The target was an SseB protein C-terminal domain-containing protein from Arenimonas oryziterrae, possibly represented here by a single domain. The binding site spanned a helix, neighbouring strands and their connecting loops. The binder was an antibody Fv with heavy (HC) and light (LC) chains.

Target sequence: MSAEWEQLDRTAKSAMTAVLKKYRDVQCAYLLKRFDEGGVSHFTLSIVFDGEANSEAINAAISAFAGVAPPEKELEVLLLTPDLQRKVIAQAKAEPFYVRD

Starting Fv: VH: QVQLQESGPELVKPGASVKISCKASGYTFTSYSMSWVKQSNGKSLEWIGIIQGNGLEINYNQKFKGKATLTVDQASSTAYMQLNSLTSEDSAVYYCVRGLYAGLSRLYWGQGTTLTVSS VL: DIVLTQSPSSIYASLGERVTLTCKASQDIGKMLNWFQQKPGKSPKTLIYRASYLADGVPSRFSGGGSGQDYSLTISSLEFEDIGIYYCLQPWFLPFTFGGGTRLEIK

The predicted pose of the binder on its target:
Amino acid sequence: MSAEWEQLDRTAKSAMTAVLKKYRDVQCAYLLKRFDEGGVSHFTLSIVFDGEANSEAINAAISAFAGVAPPEKELEVLLLTPDLQRKVIAQAKAEPFYVRD
Amino acid sequence: QVQLQESGPELVKPGASVKISCKASGYTFTSYSMSWVKQSNGKSLEWIGIIQGNGLEINYNQKFKGKATLTVDQASSTAYMQLNSLTSEDSAVYYCVRGLYAGLSRLYWGQGTTLTVSS
Amino acid sequence: DIVLTQSPSSIYASLGERVTLTCKASQDIGKMLNWFQQKPGKSPKTLIYRASYLADGVPSRFSGGGSGQDYSLTISSLEFEDIGIYYCLQPWFLPFTFGGGTRLEIK
């Protein structure tokens, strides 16, 4: 991975954690790298909620990413159902960057 | 380079259905979402909905639920929008757009598909 | 739905003039605002994303700014090729919404 993407990964996770902890209905969150032939192309943010998705929490996380990301670094949002969460974790060997208490 | 090539103009009768295509190239199709936008008479632009390139999640503007159906064909890197029960109010230019919902990145627009619904 | 109100609805300006367009959102949208240009008979072309970032290939005479609810697009020195309609877009809250546009003409 380029050092640029790895630095953004760490910085974005920190910034998003700071805002997500304010939302009690956020259970955990994932930041996944997506790849093209030239390497990492963008991130996918996935948030797991206790119940229905909270758009305020999602928007706060997107704003936190925007506050640290260079303009060319893209973020997509993927809302997780339980089935999709299992696929994401299994295929990407993903660990959440944020877990509630 | 990202390119979005839409299907050609459509002239259809009221009550019919139409399926508009958007073939993508220059990026990994399944890694991005595709939105559809309606432009009526050069006036207002309206977001119709967004579909992930892997087809797993679709979000519709409530105004277009029942009117529009979004699908993708991953093998051909093509997004589709079907419009049903056409009326003259559906006459518009329809764009596919990559990058909406990501919100933070560059938008890439197709060339537009003109739909004319005429008796 | 978030309403984007663009003003003015039309501008008639001379070549070389500084032109400023505004877009007001009905609530704070966190700088998640894009500007795009549509020239007559053409598909839209993105100019600005994230309120202030210039898209690839866009001349440096274009700039964007603002925060919260109030955003602007500025053309520092108007050129003939800048004729068209300019739209703002917020991709922040569903449904994504567009401004009504500002028509720019050269007198």
């Amino acid at each position: 991975m380029s050092a640029e993407w790895e630095q953004l990964d760490r910085t974005a996770k920190s910034a998003m954690t700071a805002v997500l902890k304010k939302y009690r209905d956020v259970q955990c969150a994932y930041l996944l790298k997506r790849f093209d032939e030239g390497g990492v192309s963008h991130f996918t943010l996935s948030i797991v909620f206790d119940g229905e998705a909270n758009s305020e929490a999602i928007n706060a996380a997107i704003s936190a990413f925007a506050g640290v990301a260079p303009p060319e670094k893209e973020l997509e949002v993927l809302l997780l159902t339980p089935d999709l969460q299992r696929k994401v974790i299994a295929q990407a060997k993903a660990e959440p960057f944020y877990v509630r208490d | 380079q990202v390119q979005l090539q839409e299907s050609g103009p459509e002239l259809v009768k009221p009550g019919a259905s139409v399926k508009i295509s958007c073939k993508a190239s220059g990026y990994t199709f399944t890694s991005y979402s595709m939105s559809w936008v309606k432009q009526s008479n050069g006036k207002s632009l309206e977001w119709i909905g967004i579909i992930q390139g892997n087809g797993l999640e679709i979000n519709y503007n409530q105004k277009f639920k029942g009117k529009a159906t979004l699908t993708v064909d991953q093998a051909s890197s093509t997004a589709y929008m079907q419009l049903n029960s056409l009326t003259s109010e559906d006459s518009a230019v329809y764009y596919c757009v990559r990058g909406l919902y990501a919100g933070l990145s560059r938008l890439y627009w197709g060339q537009g598909t003109t739909l004319t619904v005429s008796s | 739905d978030i309403v984007l109100t663009q003003s003015p609805s039309s501008i008639y300006a001379s070549l070389g003039e500084r032109v400023t367009l505004t877009c007001k959102a009905s609530q704070d949208i966190g700088k998640m605002l894009n500007w795009f240009q549509q020239k007559p008979g053409k598909s839209p072309k993105t100019l600005i994303y994230r309120a202030s970032y210039l898209a690839d290939g866009v001349p440096s005479r274009f700039s964007g700014g603002g925060s919260g609810q109030d955003y602007s697009l500025t053309i520092s020195s108007l050129e003939f090729e800048d004729i068209g309609i300019y739209y703002c877009l917020q991709p922040w809250f569903l449904p994504f919404t567009f401004g009504g546009g500002t028509r720019l003409e050269i007198k």

Numbering runs sequentially along each chain; binder residues are marked HC or LC, and unmarked residues belong to the target. The starting HC lay against H42 and the stretch from E76 to L79, while the LC met the helix at N59, S63 and A66 and the loop around P71.

All structures and effects on binding were computed, reflecting a model's assessment of the interface rather than any measurement. Each round was compared with the parent sequence, meaning the best design up to that point.

## Round 1: LC position 50

LC R50→T weakened the modelled interaction. The CDR-L2 arginine had hydrogen bonded to the backbone of A66, A69 and P70 and rested against A66 and P71. Threonine was probably too short to do the same, although the variant could not be placed reliably. The parent sequence was kept.

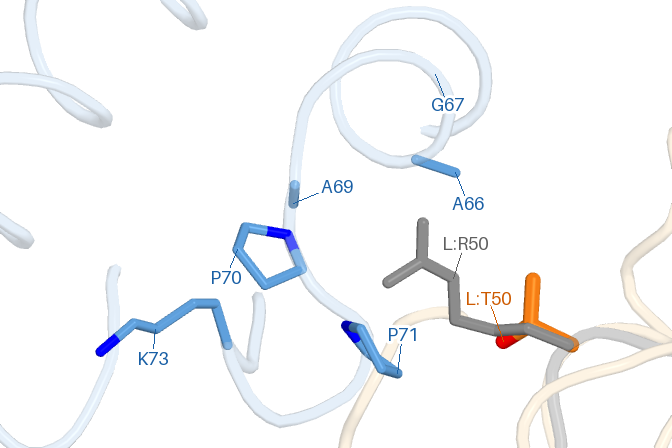
LC R50→T, overlaid on the earlier pose near A66, A69, P70 and P71, with the old side chain in gray, the new in orange and target residues in blue. Dashes in these pictures mark polar contacts in a single prediction; the description keeps to bonds found in a majority of the models.

## Round 2: HC 33 and 105, LC 93

HC S33→E, HC S105→G and LC F93→V were together predicted to be highly damaging and were discarded. HC S33 had hydrogen bonded to E76, HC S105 had grazed E74, and LC F93 had lain against N59. No dependable pose emerged. Repulsion between the new glutamate and E76 was one plausible cause.

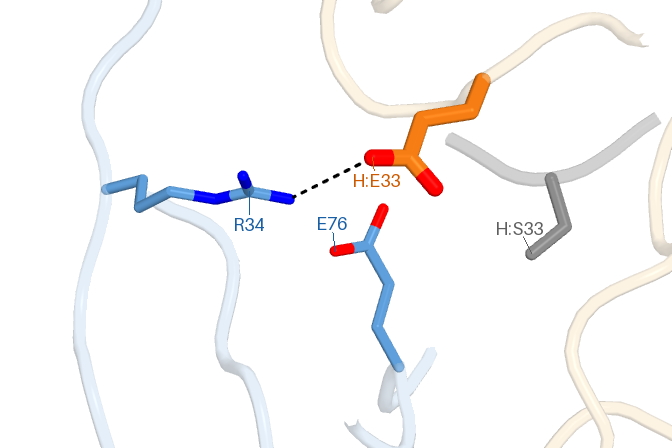
HC S33→E, shown with R34 and E76.

## Round 3: HC 31 and 33

Pairing HC S31→D with HC S33→Y was predicted to destabilize the complex, so neither was retained. These CDR-H1 serines had formed hydrogen bonds with H42 and E76, respectively. Tyrosine may have crowded a spot suited to a small hydroxyl side chain, but the variant's position was too uncertain to tell.

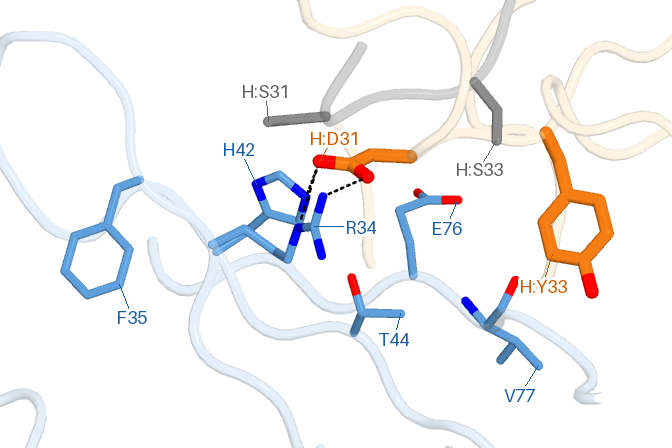
HC S31→D and HC S33→Y near R34, H42 and E76.

## Round 4: LC position 30

With LC G30→K the modelled interaction became stronger, and the variant became the parent sequence. The CDR-L1 glycine had made no consistent contact, and the lysine only brushed S63 on the helix. So marginal a contact did not explain the gain.

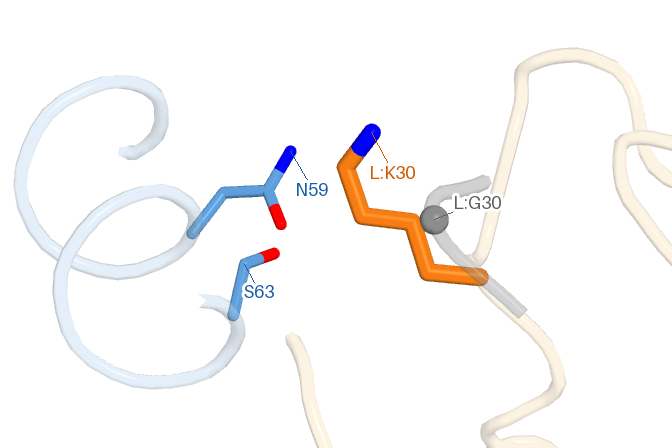
LC G30→K beside N59 and S63.

## Round 5: LC position 50

LC R50→I was predicted to destabilize the complex severely and was rejected. In this parent sequence the arginine lay against P71, whereas the isoleucine variant had no trustworthy pose. With polar threonine and hydrophobic isoleucine both disfavored, the position appeared to need arginine's reach or charged tip.

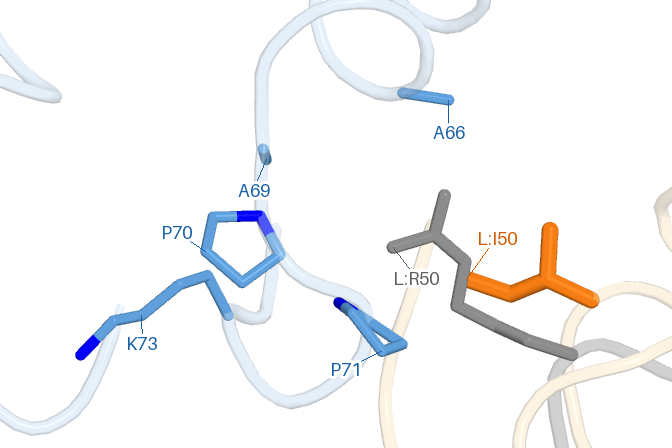
LC R50→I with A66, A69, P70 and P71.

## Round 6: HC position 103

HC G103→D made the modelled interaction much weaker and was dropped. The CDR-H3 glycine had sat at the edge of contact with E74, and the variant could not be positioned with confidence. Aspartate may have been repelled by E74, or the loop may have needed glycine's conformational freedom.

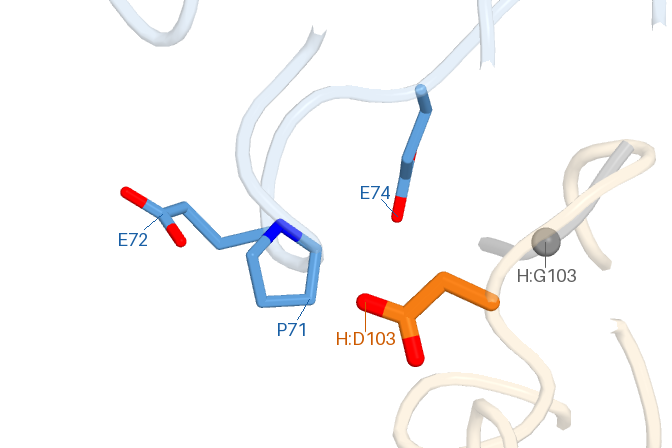
HC G103→D near P71, E72 and E74.

## Round 7: HC 33 and 57, LC 32

The combination of HC S33→G, HC E57→Q and LC M32→F was predicted to be very damaging, and the parent sequence stood. The original residues had hydrogen bonded to E76, contacted L78, and skimmed I62 and A66, respectively. Glycine removed a hydroxyl and phenylalanine added bulk near the helix, but without a reliable pose the cause remained open.

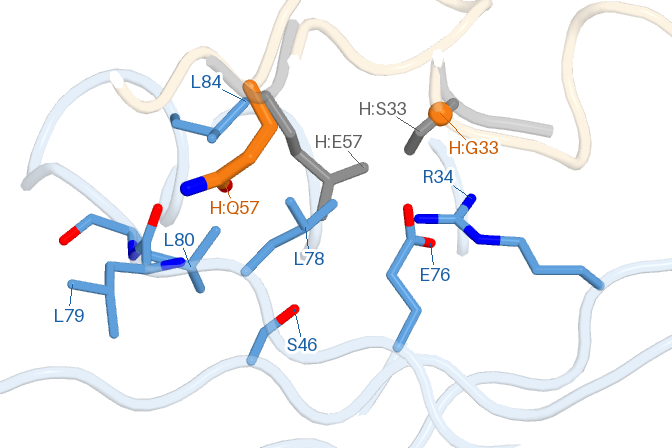
HC E57→Q and HC S33→G, superposed on the earlier pose near E76, L78 and L79.

## Round 8: HC 52, LC 95 and 96

HC Q52→R, LC P95→L and LC F96→L were predicted to stabilize the complex greatly, and all entered the parent sequence. In CDR-H2, HC R52 kept the glutamine's contact with L78 and added a salt bridge to E76, despite lying near the like-charged R34. HC L100 gained contacts with H42, E74 and L75, while the bond from HC S33 to E76 and the packing of LC F93 on N59 were lost.

The salt bridge offered an attractive explanation. Neither CDR-L3 position touched the target consistently before or after, but the new leucines could have contributed indirectly.

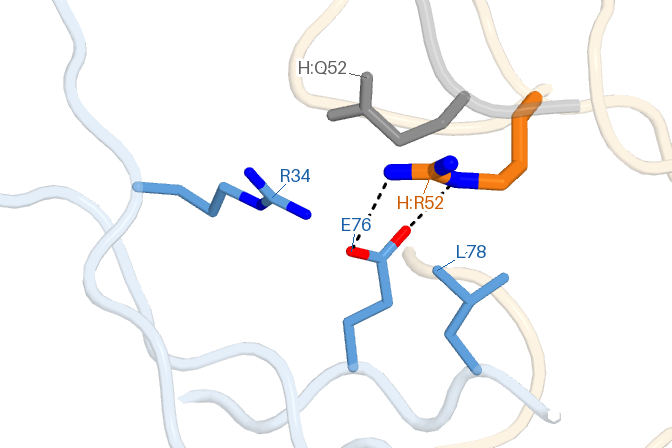
HC Q52→R among R34, E76 and L78.

## Round 9: HC 57 and 106

Together, HC E57→Q and HC R106→Q were predicted to be advantageous and were carried forward. HC E57 had only grazed L78 and L84, whereas the glutamine packed against L78 and L79 and hydrogen bonded to the backbone of V77 and L79. An amide can both donate and accept hydrogen bonds, which plausibly suited this strand edge.

HC Q106 gave up the arginine's contacts with E72 and E74, but HC Y32 now bonded to E74 and HC S33 regained E76. The individual contributions of the changes were not resolved.

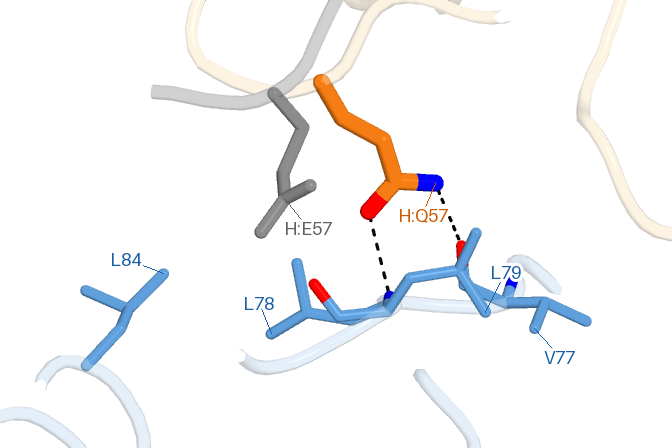
HC E57→Q alongside V77, L78, L79 and L84.

## Round 10: HC 32 and 100

HC Y32→L with HC L100→I sharply weakened the modelled interaction, and both were discarded. Lacking tyrosine's hydroxyl, HC L32 lost the hydrogen bond to E74 and settled against H42 and E76. HC I100 lost the leucine's contacts with H42, E74 and E76, perhaps because it branches closer to the backbone. A new salt bridge from HC R98 to E74 evidently did not compensate.

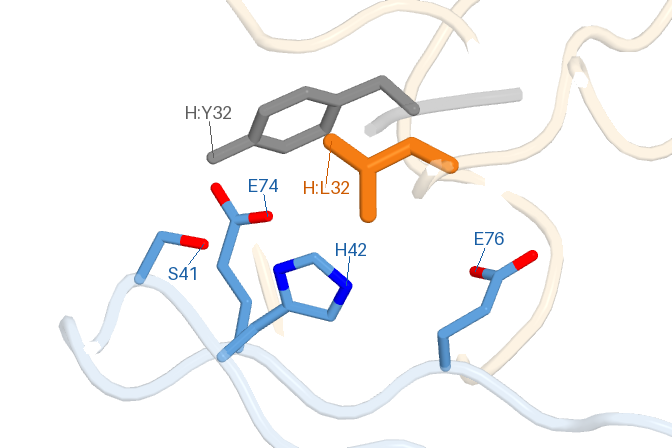
HC Y32→L near H42, E74 and E76.

## Round 11: HC 31 and 52

A large destabilization was predicted for HC S31→R combined with HC R52→I, which were not kept. The binder shifted, and HC R31 exchanged the serine's hydrogen bonds to R34 and H42 for packing on H42 and a salt bridge to E74. HC I52 held neither E76 nor L78, and HC S33 and HC Y101 lost their bonds to E76. Pairing with E74 seemed a poor substitute for this network.

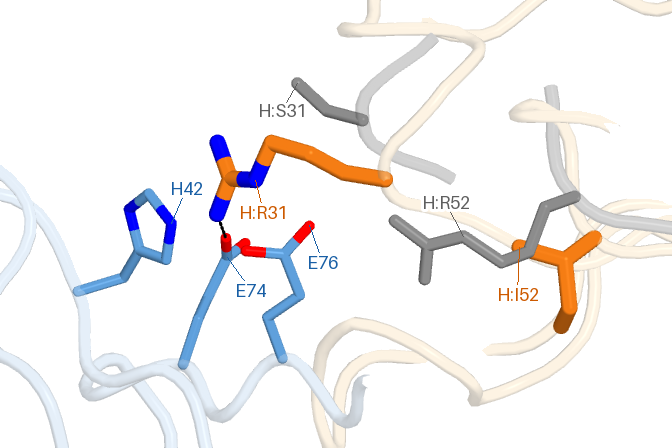
HC S31→R and HC R52→I near H42, E74 and E76, with the old binder overlaid on the new pose.

## Round 12: HC position 57

HC Q57→L was predicted to be strongly damaging, leaving glutamine in place. Leucine still packed against L78 and L79 but could not hydrogen bond to the backbone of V77 and L79. The bonds from HC S33 and HC Y101 to E76 also disappeared. As a lone change, this suggested that the amide mattered beyond its bulk.

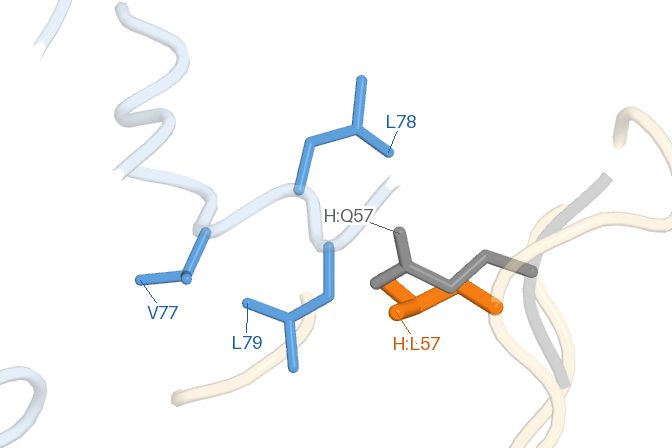
HC Q57→L beside V77, L78 and L79.

## Round 13: HC 31, 100 and 102

After HC S31→D, HC L100→P and HC A102→T, the modelled interaction was far weaker, and the set was rejected. HC D31 formed a salt bridge with R34, and HC T102 added a bond to the L75 backbone. However, HC P100 no longer reached H42, and the backbone bond from HC Y101 to E76 was lost, as was that between HC Q57 and V77. Proline may have distorted CDR-H3.

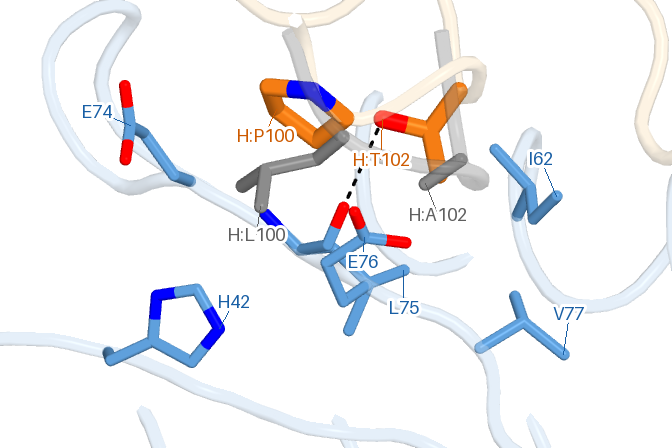
HC A102→T and HC L100→P with H42, I62, E74, L75 and E76.

## Round 14: HC 31, LC 49

HC S31→Y and LC Y49→P were jointly predicted to destabilize the complex and were not adopted. HC Y31 lay against R34 and D36 and bonded to the F35 backbone, replacing the serine's bonds to R34 and H42. The framework proline still touched P71, but HC Y101 lost its hold on E76. Either the added bulk or the more rigid backbone could have been responsible.

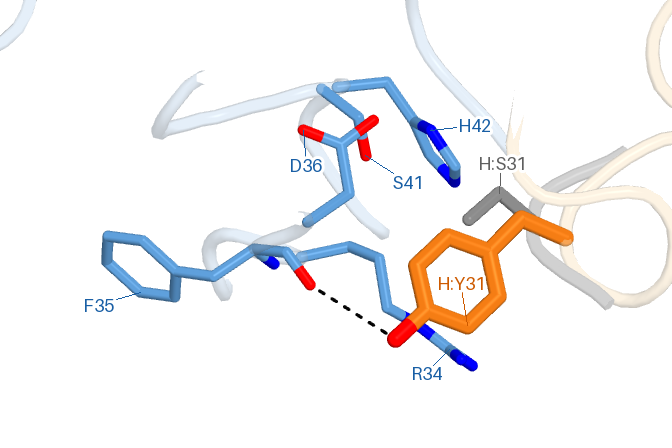
HC S31→Y near R34, F35, D36 and H42.

## Round 15: LC 30 and 93

LC K30→G with LC F93→Y was predicted to be highly damaging, so the parent sequence remained. Glycine brushed S63 just as lysine had, although it undid the change of round 4. LC F93 had contacted I58, V77 and L79 and made a backbone hydrogen bond to N59; tyrosine retained only I58 and L79. Its hydroxyl may have fitted this hydrophobic patch poorly, though the reversion could also have contributed.

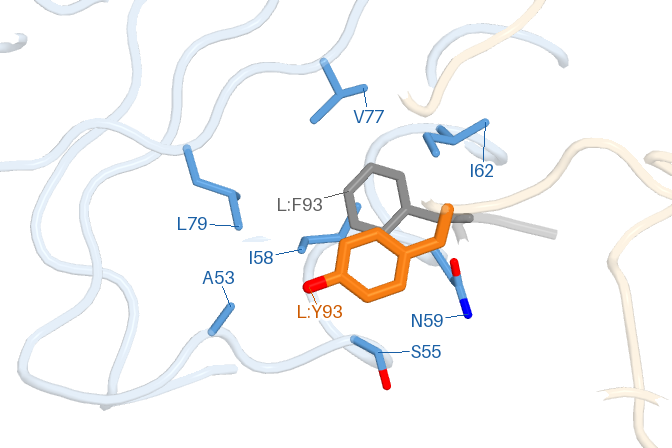
LC F93→Y with I58, N59, V77 and L79.

## Round 16: HC 31 and 100

Combining HC S31→D and HC L100→G weakened the modelled interaction substantially, and neither went forward. Aspartate again paired with R34, this time keeping the backbone bond to H42. Glycine, however, reduced leucine's packing on H42, E74 and E76 to a faint contact with E76. HC Y32 lost its bond to E74 and HC R52 its salt bridge, suggesting that the leucine had supported its neighbours.

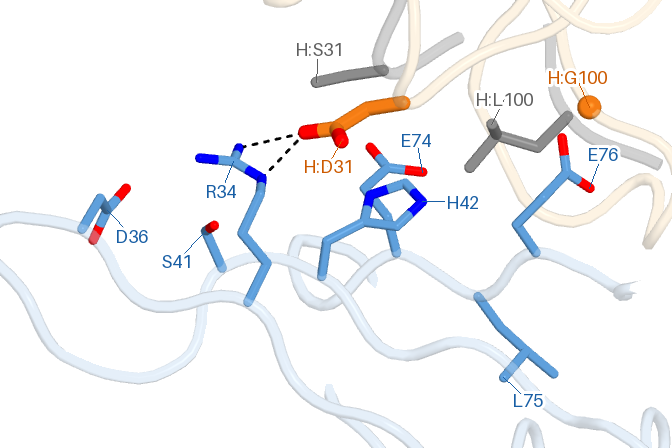
HC S31→D and HC L100→G near R34, H42, E74 and E76.

## Round 17: LC 49 and 93

Weaker binding was predicted for LC Y49→F together with LC F93→M, and the pair was set aside. LC F49 preserved the contact with P71. LC M93 kept none of the ring's contacts with I58, N59, V77 and L79, making the flexible methionine the likelier cause.

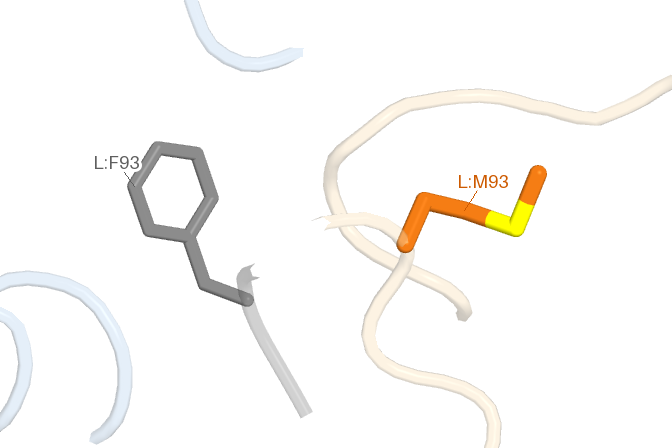
LC F93→M, with the old binder overlaid on the new pose and no target residue near enough to draw.

## Round 18: HC 31 and 57

HC S31→A and HC Q57→F were predicted to destabilize the complex markedly and were rejected. Alanine kept the backbone bond to H42 but lost the bond to R34. Phenylalanine lay against L78 and L84 without bonding to the V77 and L79 backbone, and HC Y32 left E74. As in round 12, hydrophobic contact appeared unable to replace the amide.

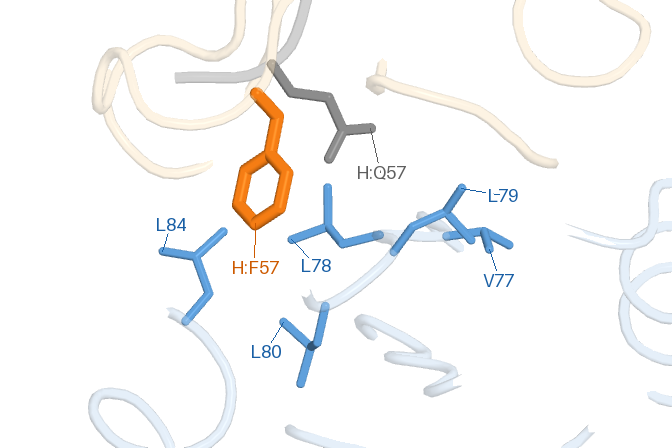
HC Q57→F near V77, L78, L79 and L84.

## The resulting design and the target's preferences

The best design was that of round 9, carrying HC Q52→R, HC E57→Q, HC R106→Q, LC G30→K, LC P95→L and LC F96→L. Its interface was modelled with confidence, and it was predicted to bind much more strongly than the starting Fv.

Final Fv: VH: QVQLQESGPELVKPGASVKISCKASGYTFTSYSMSWVKQSNGKSLEWIGIIRGNGLQINYNQKFKGKATLTVDQASSTAYMQLNSLTSEDSAVYYCVRGLYAGLSQLYWGQGTTLTVSS VL: DIVLTQSPSSIYASLGERVTLTCKASQDIKKMLNWFQQKPGKSPKTLIYRASYLADGVPSRFSGGGSGQDYSLTISSLEFEDIGIYYCLQPWFLLLTFGGGTRLEIK

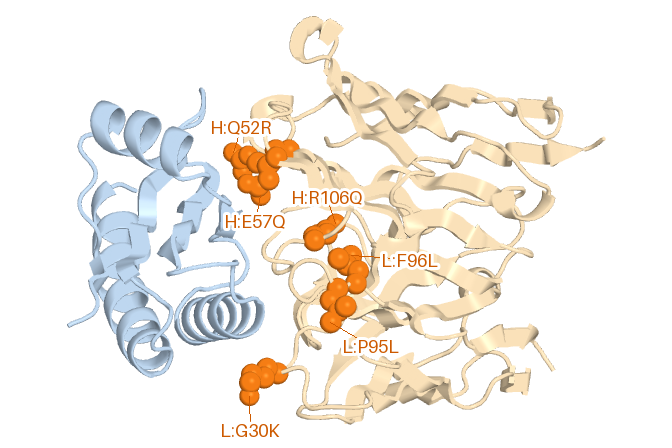
The whole final complex, with the target in pale blue, the binder in pale orange and side chains differing from the start as orange spheres.

The predictions favored hydrogen-bond donors and positive charge around the acidic E74 and E76: HC Y32 and HC S105 bonded to the former, and HC S33 and HC R52 to the latter, assisted by the HC Y101 backbone. HC S31 offered a small polar partner for R34 and H42. Exposed target backbone was best met by long polar side chains, HC Q57 at V77 and L79 and LC R50 at A66 and A69. Lysine was preferred to glycine at LC 30, for reasons the contacts left unclear.

The favored packing came from HC L100 against H42, E74 and E76, and LC F93 against I58, V77 and L79. HC A102 and HC L104 covered I62 and L75, while LC Y49 and LC Y53 lay against P71.

Single changes argued against a hydrophobic replacement for HC Q57, shorter side chains at LC 50 and aspartate at HC 103. Less directly, combined changes argued against replacing HC S31, HC S33, HC R52, HC L100 or LC F93. A new salt bridge at the margin did not rescue the predicted binding of designs that had lost central contacts around E76.